# Editing a minibinder against dimethyladenosine transferase

The target was dimethyladenosine transferase from Actinomycetota, possibly a single domain of it.

Target sequence: MSENKKQVSVTRIIPADAQRIFDVVADPTLHHVIDGSGSVQGAAGEPRKLGLGDKFSTSMRIVVPYRITNKVLEYEDGRLIAWAHMAGWRWRYEFEPIEDGPDAGSTRVTETFDWSTSVAGPYIEFMKFPKKNLKSMEATLSRLDAFVENTASPL

Starting binder sequence: QHFSRGFRLAFQSLARFLRREAREIGREREAERVIRLVRERASEAEIVEAIRRFAGGDEEREGGALFFLHLVIKHQ

Folding the sequences together gives this model.
């Protein structure tokens, strides 16, 4: 039996509480800070925390400017958030507290690129975007780590 | 010259999106017009106008169609 999951993931252990890391990812005004691709413009507006079914938009540019709107489709506060836009693929973040061992108290953060529901699956696979995205996904987790450590400092 | 495979797959992705949305909102003629204009290499302004007519004021549908047009444009 072979099942193509049409997703790729990267994982990083971040030395912070799962809720703290989740709250950063769940604030779209911070996405441009943590984005490892260099392509994300910030969402305008006040800091806010996304919930299930919430929408947020990203500005894009071709011949004309336009906006892409994402909707939160999977949600468990402090543990899971995922969003997709109508034309594209899904981004998913999972936050697993580490209870035992040398990393106890840290969080295992998994970022997943999931194109299983995209009408553009053959194009995505032909362009090798899943493999290409791995580097930017690792960079995103690294920038997220740096951000939460810098802003969580008591000093 | 013939269309690249990248162009063909991006164009197929745009067409799939447009037809799926068209079935939902009863705008199959508008979707097929966009598809035809892209295939015929109409001006980008003309294609964008056709997308706006297809979307009928729905900003999310317009953005989705423009996103896929963006993929097509990358391959000329």
């Amino acid at each position: 039996m072979s099942e193509n999951k049409k997703q790729v993931s990267v994982t990083r252990i971040i030395p912070a509480d799962a809720q703290r890391i989740f709250d950063v990812v769940a604030d779209p005004t911070l996405h441009h800070v943590i984005d490892g691709s260099g392509s994300v413009q910030g969402a305008a507006g006040e800091p806010r925390k996304l919930g299930l079914g919430d929408k947020f938009s990203t500005s894009m540019r071709i011949v004309v400017p336009y906006r892409i709107t994402n909707k939160v489709l999977e949600y468990e506060d402090g543990r899971l958030i995922a969003w997709a836009h109508m034309a594209g693929w899904r981004w998913r973040y999972e936050f697993e507290p580490i209870e035992d061992g040398p990393d106890a108290g840290s969080t295992r953060v998994t970022e997943t690129f999931d194109w299983s529901t995209s009408v553009a699956g053959p194009y995505i696979e032909f362009m090798k975007f899943p493999k290409k995205n791995l580097k930017s996904m690792e960079a995103t987790l690294s920038r997220l780590d740096a951000f939460v450590e810098n802003t969580a400092s008591p000093l | 010259q013939h269309f690249s495979r990248g162009f063909r797959l991006a164009f197929q992705s745009l067409a799939r999106f447009l037809r799926r949305e068209a079935r939902e909102i009863g705008r199959e003629r508008e979707a097929e017009r966009v598809i035809r204009l892209v295939r015929e290499r109409a001006s980008e302004a003309e294609i964008v106008e056709a997308i706006r007519r297809f979307a009928g004021g729905d900003e999310e549908r317009e953005g989705g169609a423009l996103f896929f047009l963006h993929l097509v444009i990358k391959h000329q």

All structures and effects on binding were computed, not measured.

## Glu60 to Lys

Glu60 to Lys in the binder was expected to lower affinity for the target. Glu60, on the fourth helix, had formed a salt bridge with the target's Lys55 and packed against Thr69. Lysine gave up both and lay against target Met86, plausibly repelled by the like charge of Lys55. The starting design remained the running best.

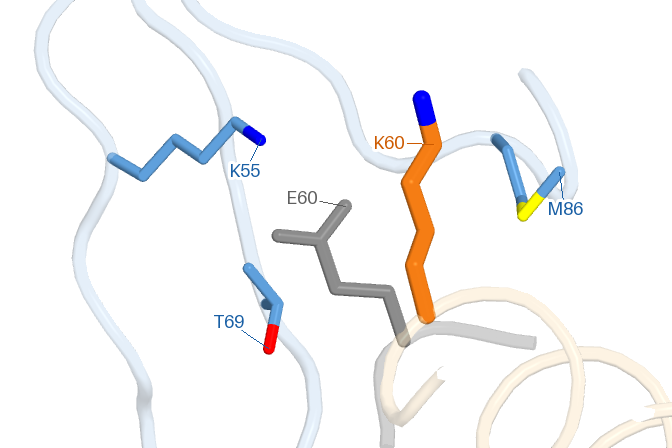
Glu60 to Lys beside target Lys55, Thr69 and Met86, with the old side chain gray, the new one orange and target residues blue. Throughout, dashed lines are the polar contacts of just the one model drawn; the discussion ignores those that don't recur across predictions.

## Ala10 to Val, Glu60 to Ala, Arg61 to His and Phe67 to Gln

Adding these edits to the binder was predicted to make binding weaker. Ala60 could not form the salt bridge. Phe67 had sat among the target's Ile68, His85, Ala87 and Trp89, and glutamine, a polar group on a largely nonpolar patch, lost His85 and Ala87. Either change could have mattered, while Val10 and His61 kept their predecessors' contacts. None was retained.

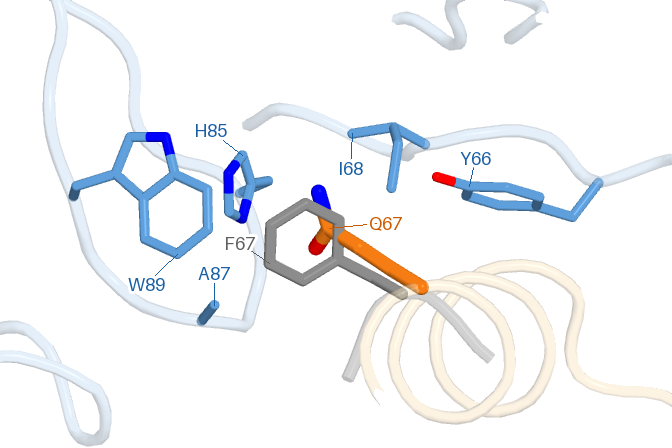
Phe67 to Gln among target Tyr66, Ile68, His85, Ala87 and Trp89.

## Glu21 to Arg, Arg61 to Trp and Leu66 to Ser

The predicted consequence of these binder edits for complex formation was a loss. Trp61 made fuller contact with the target's Met86, which Arg21 only grazed, but the small, polar Ser66 gave up leucine's packing against target Tyr66. Binder Arg20 also lost its hydrogen bond to the Met86 backbone. The variant was dropped.

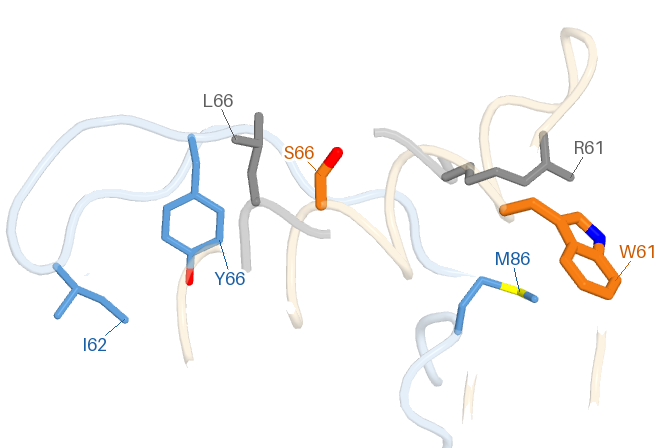
Leu66 to Ser and Arg61 to Trp, with target Ile62, Tyr66 and Met86.

## Gly6 to Ile, Arg16 to Met, Glu60 to Asp and His70 to Phe

What this set did to modelled binding was weaken it. Ile6 gained packing on the target's Phe126 and Met127, and Asp60 kept the salt bridge while losing Thr69. However, Met16 could not replace arginine's hydrogen bond to the target's Val119 backbone, and Phe70 lost histidine's contacts with target Ile62 and Tyr66. Those losses may have outweighed the new packing, and the starting design stood.

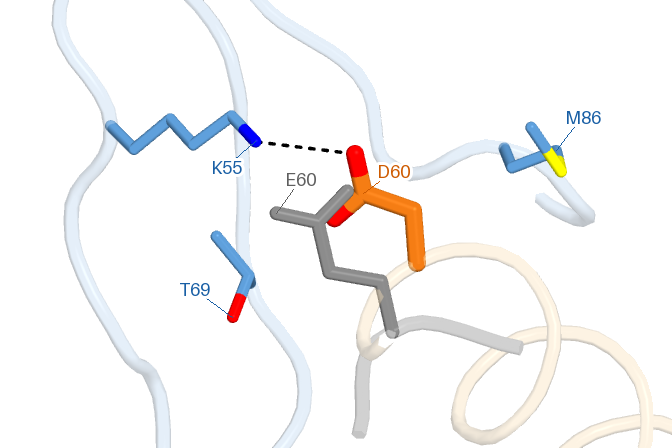
Glu60 to Asp near target Lys55, Thr69 and Met86.

## Gly6 to Ala, Arg61 to Tyr and His75 to Asp

With these edits introduced, the computed verdict for binding was essentially no change. Ala6 packed against the target's Phe126 and Tyr61 against Met86. Asp75 preserved histidine's hydrogen bond to target Tyr123 but no longer reached Met127. Small gains and losses may have cancelled, and the edits were not carried forward.

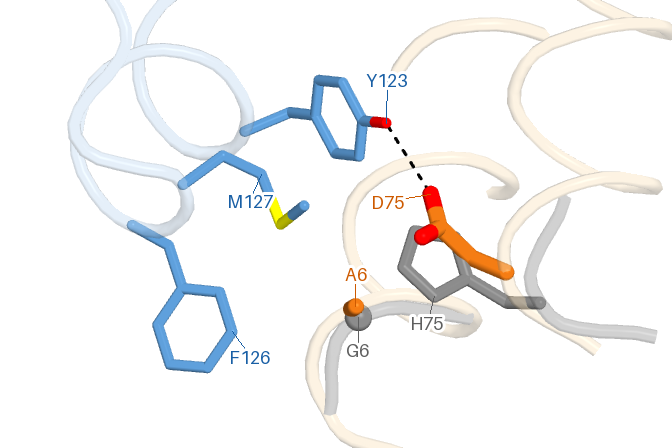
His75 to Asp and Gly6 to Ala, with target Tyr123, Phe126 and Met127.

## Arg5 to Tyr, Glu21 to Tyr and Leu69 to Ala

This mutant was expected to bind less avidly than the running best. Tyr5 took over arginine's contact with the target's Phe126, and Tyr21 settled against Met86, but Ala69 lost leucine's contact with target Ile62. Hydrogen bonds from binder Arg20 and His70 also disappeared. The added rings apparently did not compensate, and the variant was set aside.

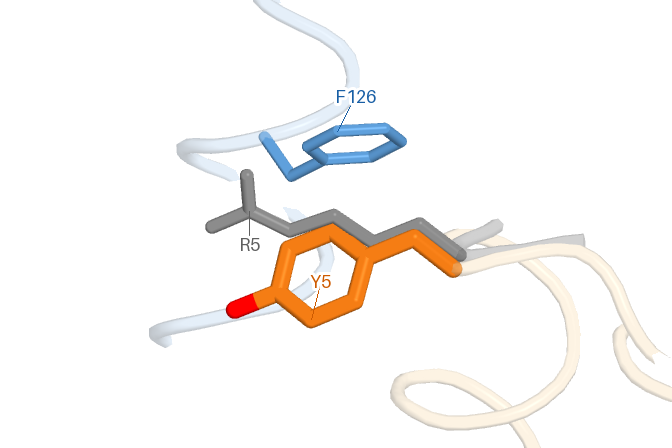
Arg5 to Tyr beside target Phe126.

## Phe68 to Leu

Phe68 to Leu in the binder was expected to raise affinity. The ring, on the fourth helix, had touched the target's Ala87, Val119 and Ala120, whereas leucine kept only Ala87. Binder Leu9 also lost target Pro122, so the contacts did not explain the gain. Perhaps the smaller side chain fitted more easily between the target's loops. This became the running best.

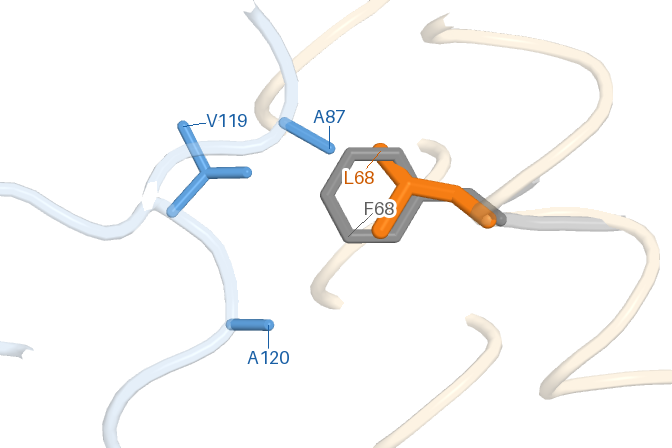
Phe68 to Leu among target Ala87, Val119 and Ala120.

## Leu9 to Phe, Glu60 to Met and Leu66 to Met

Adding these edits to the binder was predicted to make binding weaker. Phe9 reached the target's Pro122 as well as Tyr123 and Phe126, and Met66 stayed on target Tyr66. Met60 exchanged the salt bridge for broader packing that took in target Lys71. The lost charge pair or the bulkier ring might have cost something, but neither was tested alone. The Leu68 design stayed ahead.

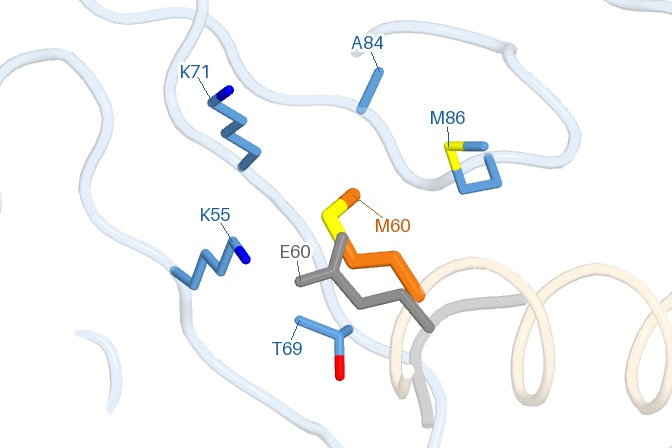
Glu60 to Met with target Lys55, Thr69, Lys71, Ala84 and Met86.

## Ser13 to Gln, Glu60 to Thr, Arg61 to Asn and Leu68 to Tyr

The predicted consequence of this combination was a large loss of binding. The binder could not be placed reliably, so its new contacts were unknown. Ser13, on the first helix, had rested against the target's Ala120, where glutamine may have been too long. Thr60 also removed the charge that paired with target Lys55, and Tyr68 restored a ring where leucine had been favored. Nothing was kept.

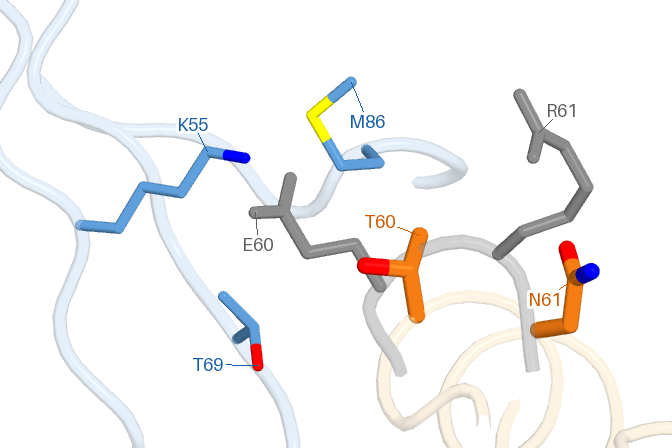
Glu60 to Thr and Arg61 to Asn, with target Lys55, Thr69 and Met86.

## Ala45 to Leu, Gly64 to Ser and Leu71 to Met

What these edits did to modelled binding was leave it much as it was. Leu45 only brushed the target's Val63 and Val64, Ser64 made glancing contact around Met86, and Met71 lay on Tyr123 as leucine had. With no firm new interaction, the running best was unchanged.

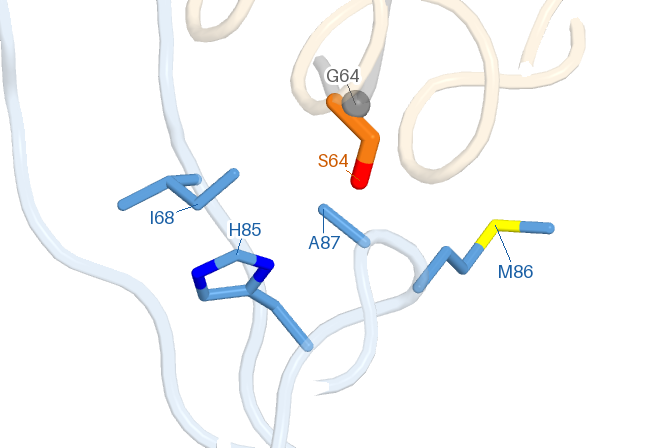
Gly64 to Ser near target Ile68, His85, Met86 and Ala87.

## Phe67 to Ser

With Phe67 to Ser introduced, the computed verdict for binding was severe impairment. In the running best, the ring had covered the target's Met60, Ile68, His85, Ala87 and Trp89, and serine retained only Ile68. Made alone, this edit argued that the patch needed a substantial nonpolar side chain. Phe67 stayed.

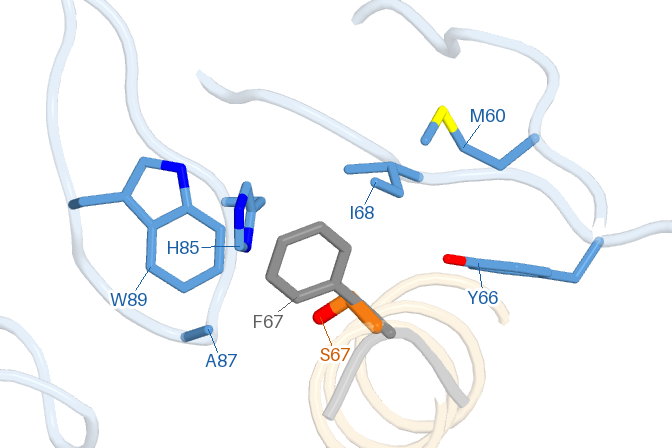
Phe67 to Ser among target Met60, Tyr66, Ile68, His85, Ala87 and Trp89.

## Ser13 to Arg, Phe17 to Leu and Glu59 to Pro

This mutant was expected to bind far less avidly than the running best, and it had no dependable modelled position on the target. Arg13 may have crowded the target's Ala120, Leu17 removed a ring that had rested on Met86, and Pro59 could have disturbed the binder's fourth helix. These possibilities could not be separated, and all the edits were discarded.

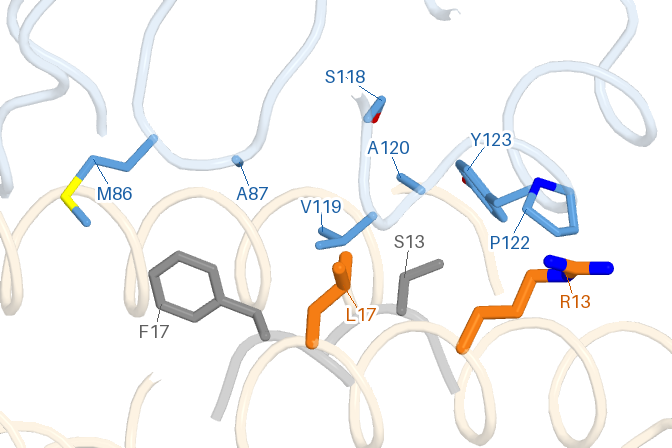
Ser13 to Arg and Phe17 to Leu, laid onto the earlier design's pose, with target Met86, Ala87, Ser118, Val119, Ala120, Pro122 and Tyr123.

## Glu60 to Asp, Phe67 to Gly and Leu68 to Tyr

These edits in the binder were expected to lower affinity sharply. Asp60 kept the salt bridge and hydrogen-bonded to the target's Thr69, while Tyr68 bonded to the Ala87 backbone. Gly67, though, left the patch around target Trp89 uncovered, and glycine also tends to destabilize helices. Given the Ser67 result, it was the likeliest cause. The variant was not kept.

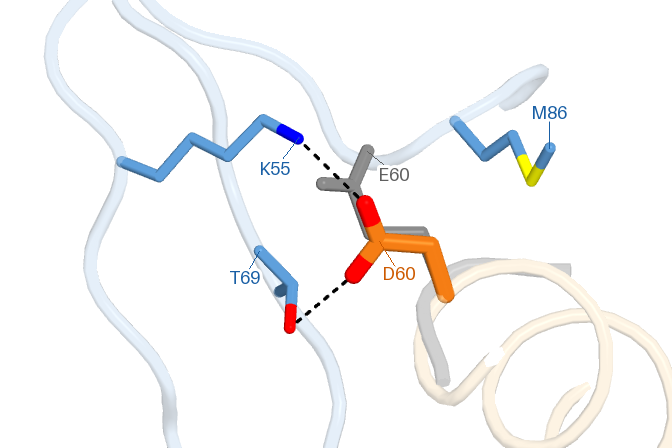
Glu60 to Asp beside target Lys55, Thr69 and Met86.

## Phe17 to Trp, Glu60 to Arg and Leu71 to Tyr

Adding these edits to the binder was predicted to make binding much weaker. Trp17 hydrogen-bonded to the target's Met86 backbone, and Tyr71 extended to Trp89 and Phe129. Yet Arg60 lost target Lys55, as lysine had, and binder Arg20 and His70 lost their hydrogen bonds. Charge repulsion or crowding by the larger rings could have been responsible. The Leu68 design remained the running best.

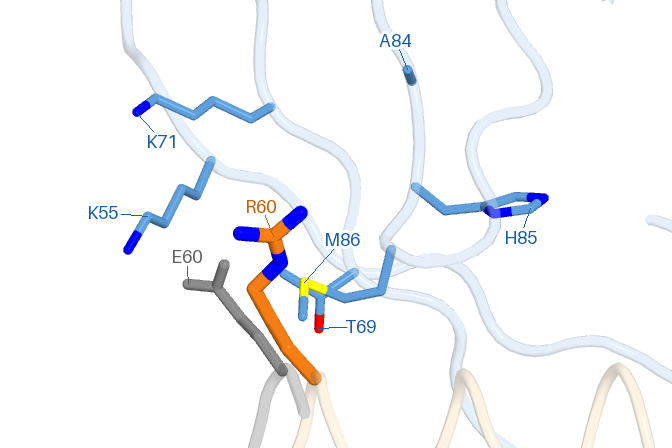
Glu60 to Arg with target Lys55, Thr69, Lys71, Ala84, His85 and Met86.

## Arg5 to Met, Ser13 to Leu, Arg52 to Ile and Gly63 to Asp

The predicted consequence of these edits was a large loss of binding, with no trustworthy placement of the binder. As with glutamine and arginine, enlarging Ser13 coincided with that uncertainty, suggesting little room beside the target's Ala120, though other edits always accompanied it. Asp63 also put a charge where glycine had skirted target Tyr66, Arg67 and Ile68. The set was dropped.

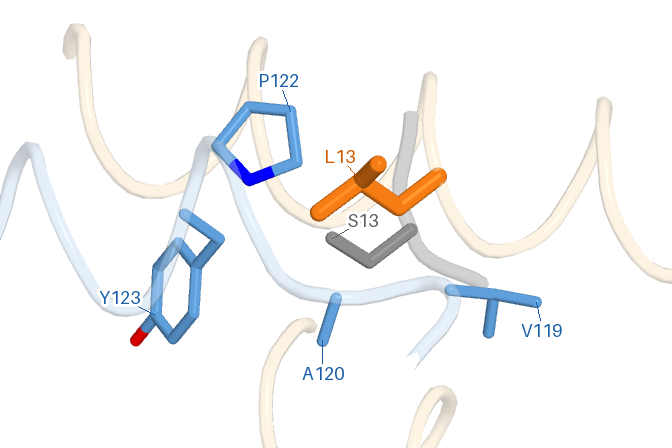
Ser13 to Leu near target Val119, Ala120, Pro122 and Tyr123.

## Ile35 to Leu, Ser43 to Pro, Glu60 to Met and Phe67 to Leu

What this set did to modelled binding was strengthen it. Leu67 held on to the target's Ile68, His85 and Trp89, keeping the nonpolar cover that serine and glycine had lacked. Met60 again traded the salt bridge for packing that reached target Lys71, so that charge pair was evidently dispensable here.

Leu35 and Pro43 made no persistent target contact, although neighboring Glu44 gained a hydrogen bond to the target's Val63 backbone. Binder Leu68 picked up target Val119, and Arg20 lost its bond to Met86. No single edit could take the credit, and together they formed the new running best.

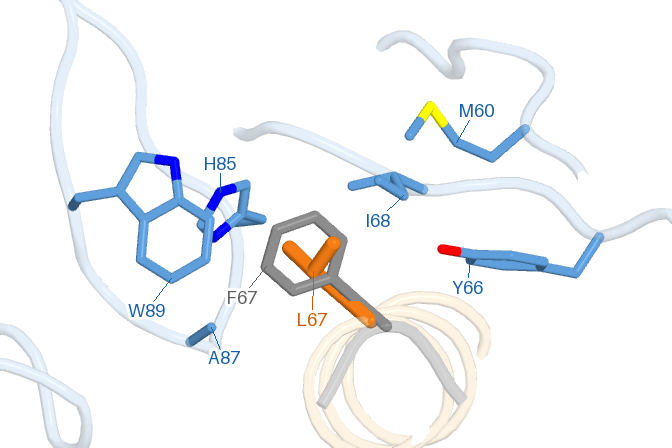
Phe67 to Leu among target Met60, Tyr66, Ile68, His85, Ala87 and Trp89.

## Leu71 to Val

With Leu71 to Val introduced, the computed verdict for binding was severe impairment. Valine still touched the target's Tyr123, and the only contact lost was between binder Leu68 and target Val119, which hardly explained so large an effect. Being shorter and branched close to the backbone, valine may have filled the space poorly or suited the helix less well. Leu71 was retained.

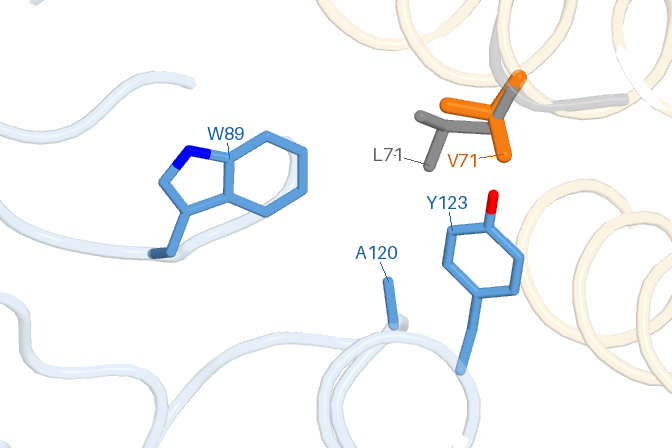
Leu71 to Val with target Trp89, Ala120 and Tyr123.

## Gly63 to Ser, Gly64 to Ser and Leu71 to Met

This mutant was expected to bind more avidly than the running best. Where the glycines had scarcely met the target, Ser63 packed on Ile68 and hydrogen-bonded to the Thr69 backbone, and Ser64 bonded to the Met86 backbone. The flexible Met71 spanned target Trp89 and Tyr123. Binder Arg20 regained its bond to Met86, while Glu44 and Leu66 lost their hold on target Val63 and Tyr66, respectively.

Ser64 and Met71 had made little difference earlier alongside Leu45, so Ser63 or the intervening edits may have helped them engage. The whole set was carried forward.

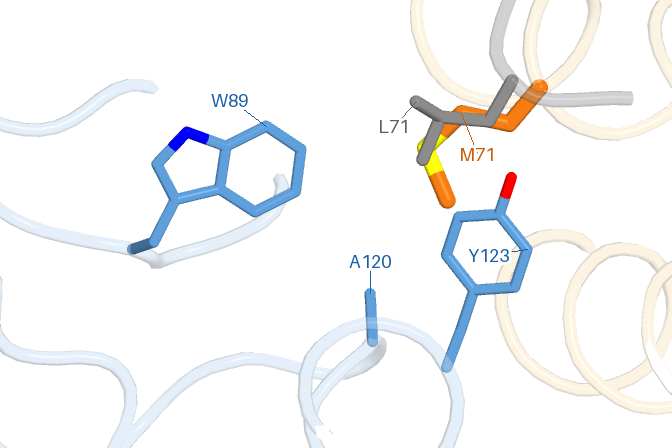
Leu71 to Met with target Trp89, Ala120 and Tyr123.

## Ser63 to Phe

Ser63 to Phe in the binder was expected to lower affinity greatly. Phenylalanine lost both the hydrogen bond to the target's Thr69 backbone and the packing on Ile68, lying against Arg67 instead. A ring without a hydroxyl probably could neither fit so close to this strand nor bond to it. Ser63 stayed.

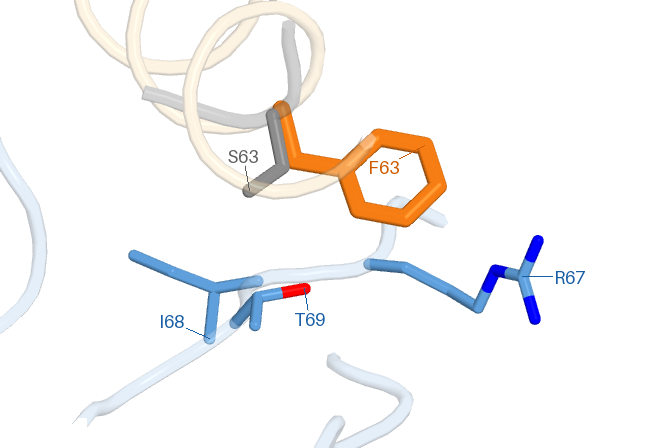
Ser63 to Phe beside target Arg67, Ile68 and Thr69.

## The overall best design

The best design combined Ile35 to Leu, Ser43 to Pro, Glu60 to Met, Gly63 to Ser, Gly64 to Ser, Phe67 to Leu, Phe68 to Leu and Leu71 to Met. It was predicted to bind far better than the starting design, through a confidently modelled interface.

Final binder sequence: QHFSRGFRLAFQSLARFLRREAREIGREREAERVLRLVRERAPEAEIVEAIRRFAGGDEMRESSALLLLHMVIKHQ

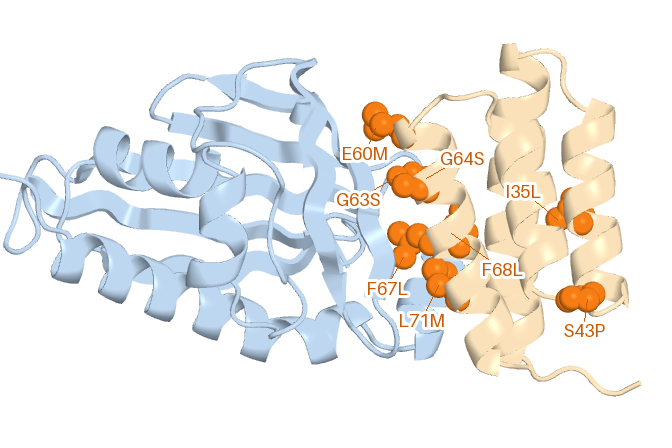
The final complex, with the target pale blue, the binder pale orange and side chains that differ from the start as orange spheres.

## What this target wants from a binder

The predictions favored medium-sized nonpolar side chains along the binder's fourth helix: Leu67 over the target's Ile68, His85 and Trp89, Leu68 against Ala87, and Met71 between Trp89 and Tyr123. They also favored small hydroxyl side chains at binder positions 63 and 64, bonding to the target backbone at Thr69 and Met86. Position 60 could carry glutamate paired with target Lys55, or methionine packed across that area. Of the favored edits, only Phe68 to Leu was tested alone.

The first helix kept its original residues, with Arg5, Leu9 and Ala10 on the target's Pro122 to Phe126 stretch, Ser13 against Ala120 and Phe17 on Met86. Arg16 and Arg20 bonded to the target backbone at Val119 and Met86, while His75, on the fourth helix, bonded to Tyr123.

The predictions argued against a positive charge at binder position 60, a bulky ring at 63, a tiny or polar residue at 67, valine at 71 and, less certainly, enlarging Ser13. Extra contacts from larger side chains were no guide by themselves, and good fit appeared to matter more.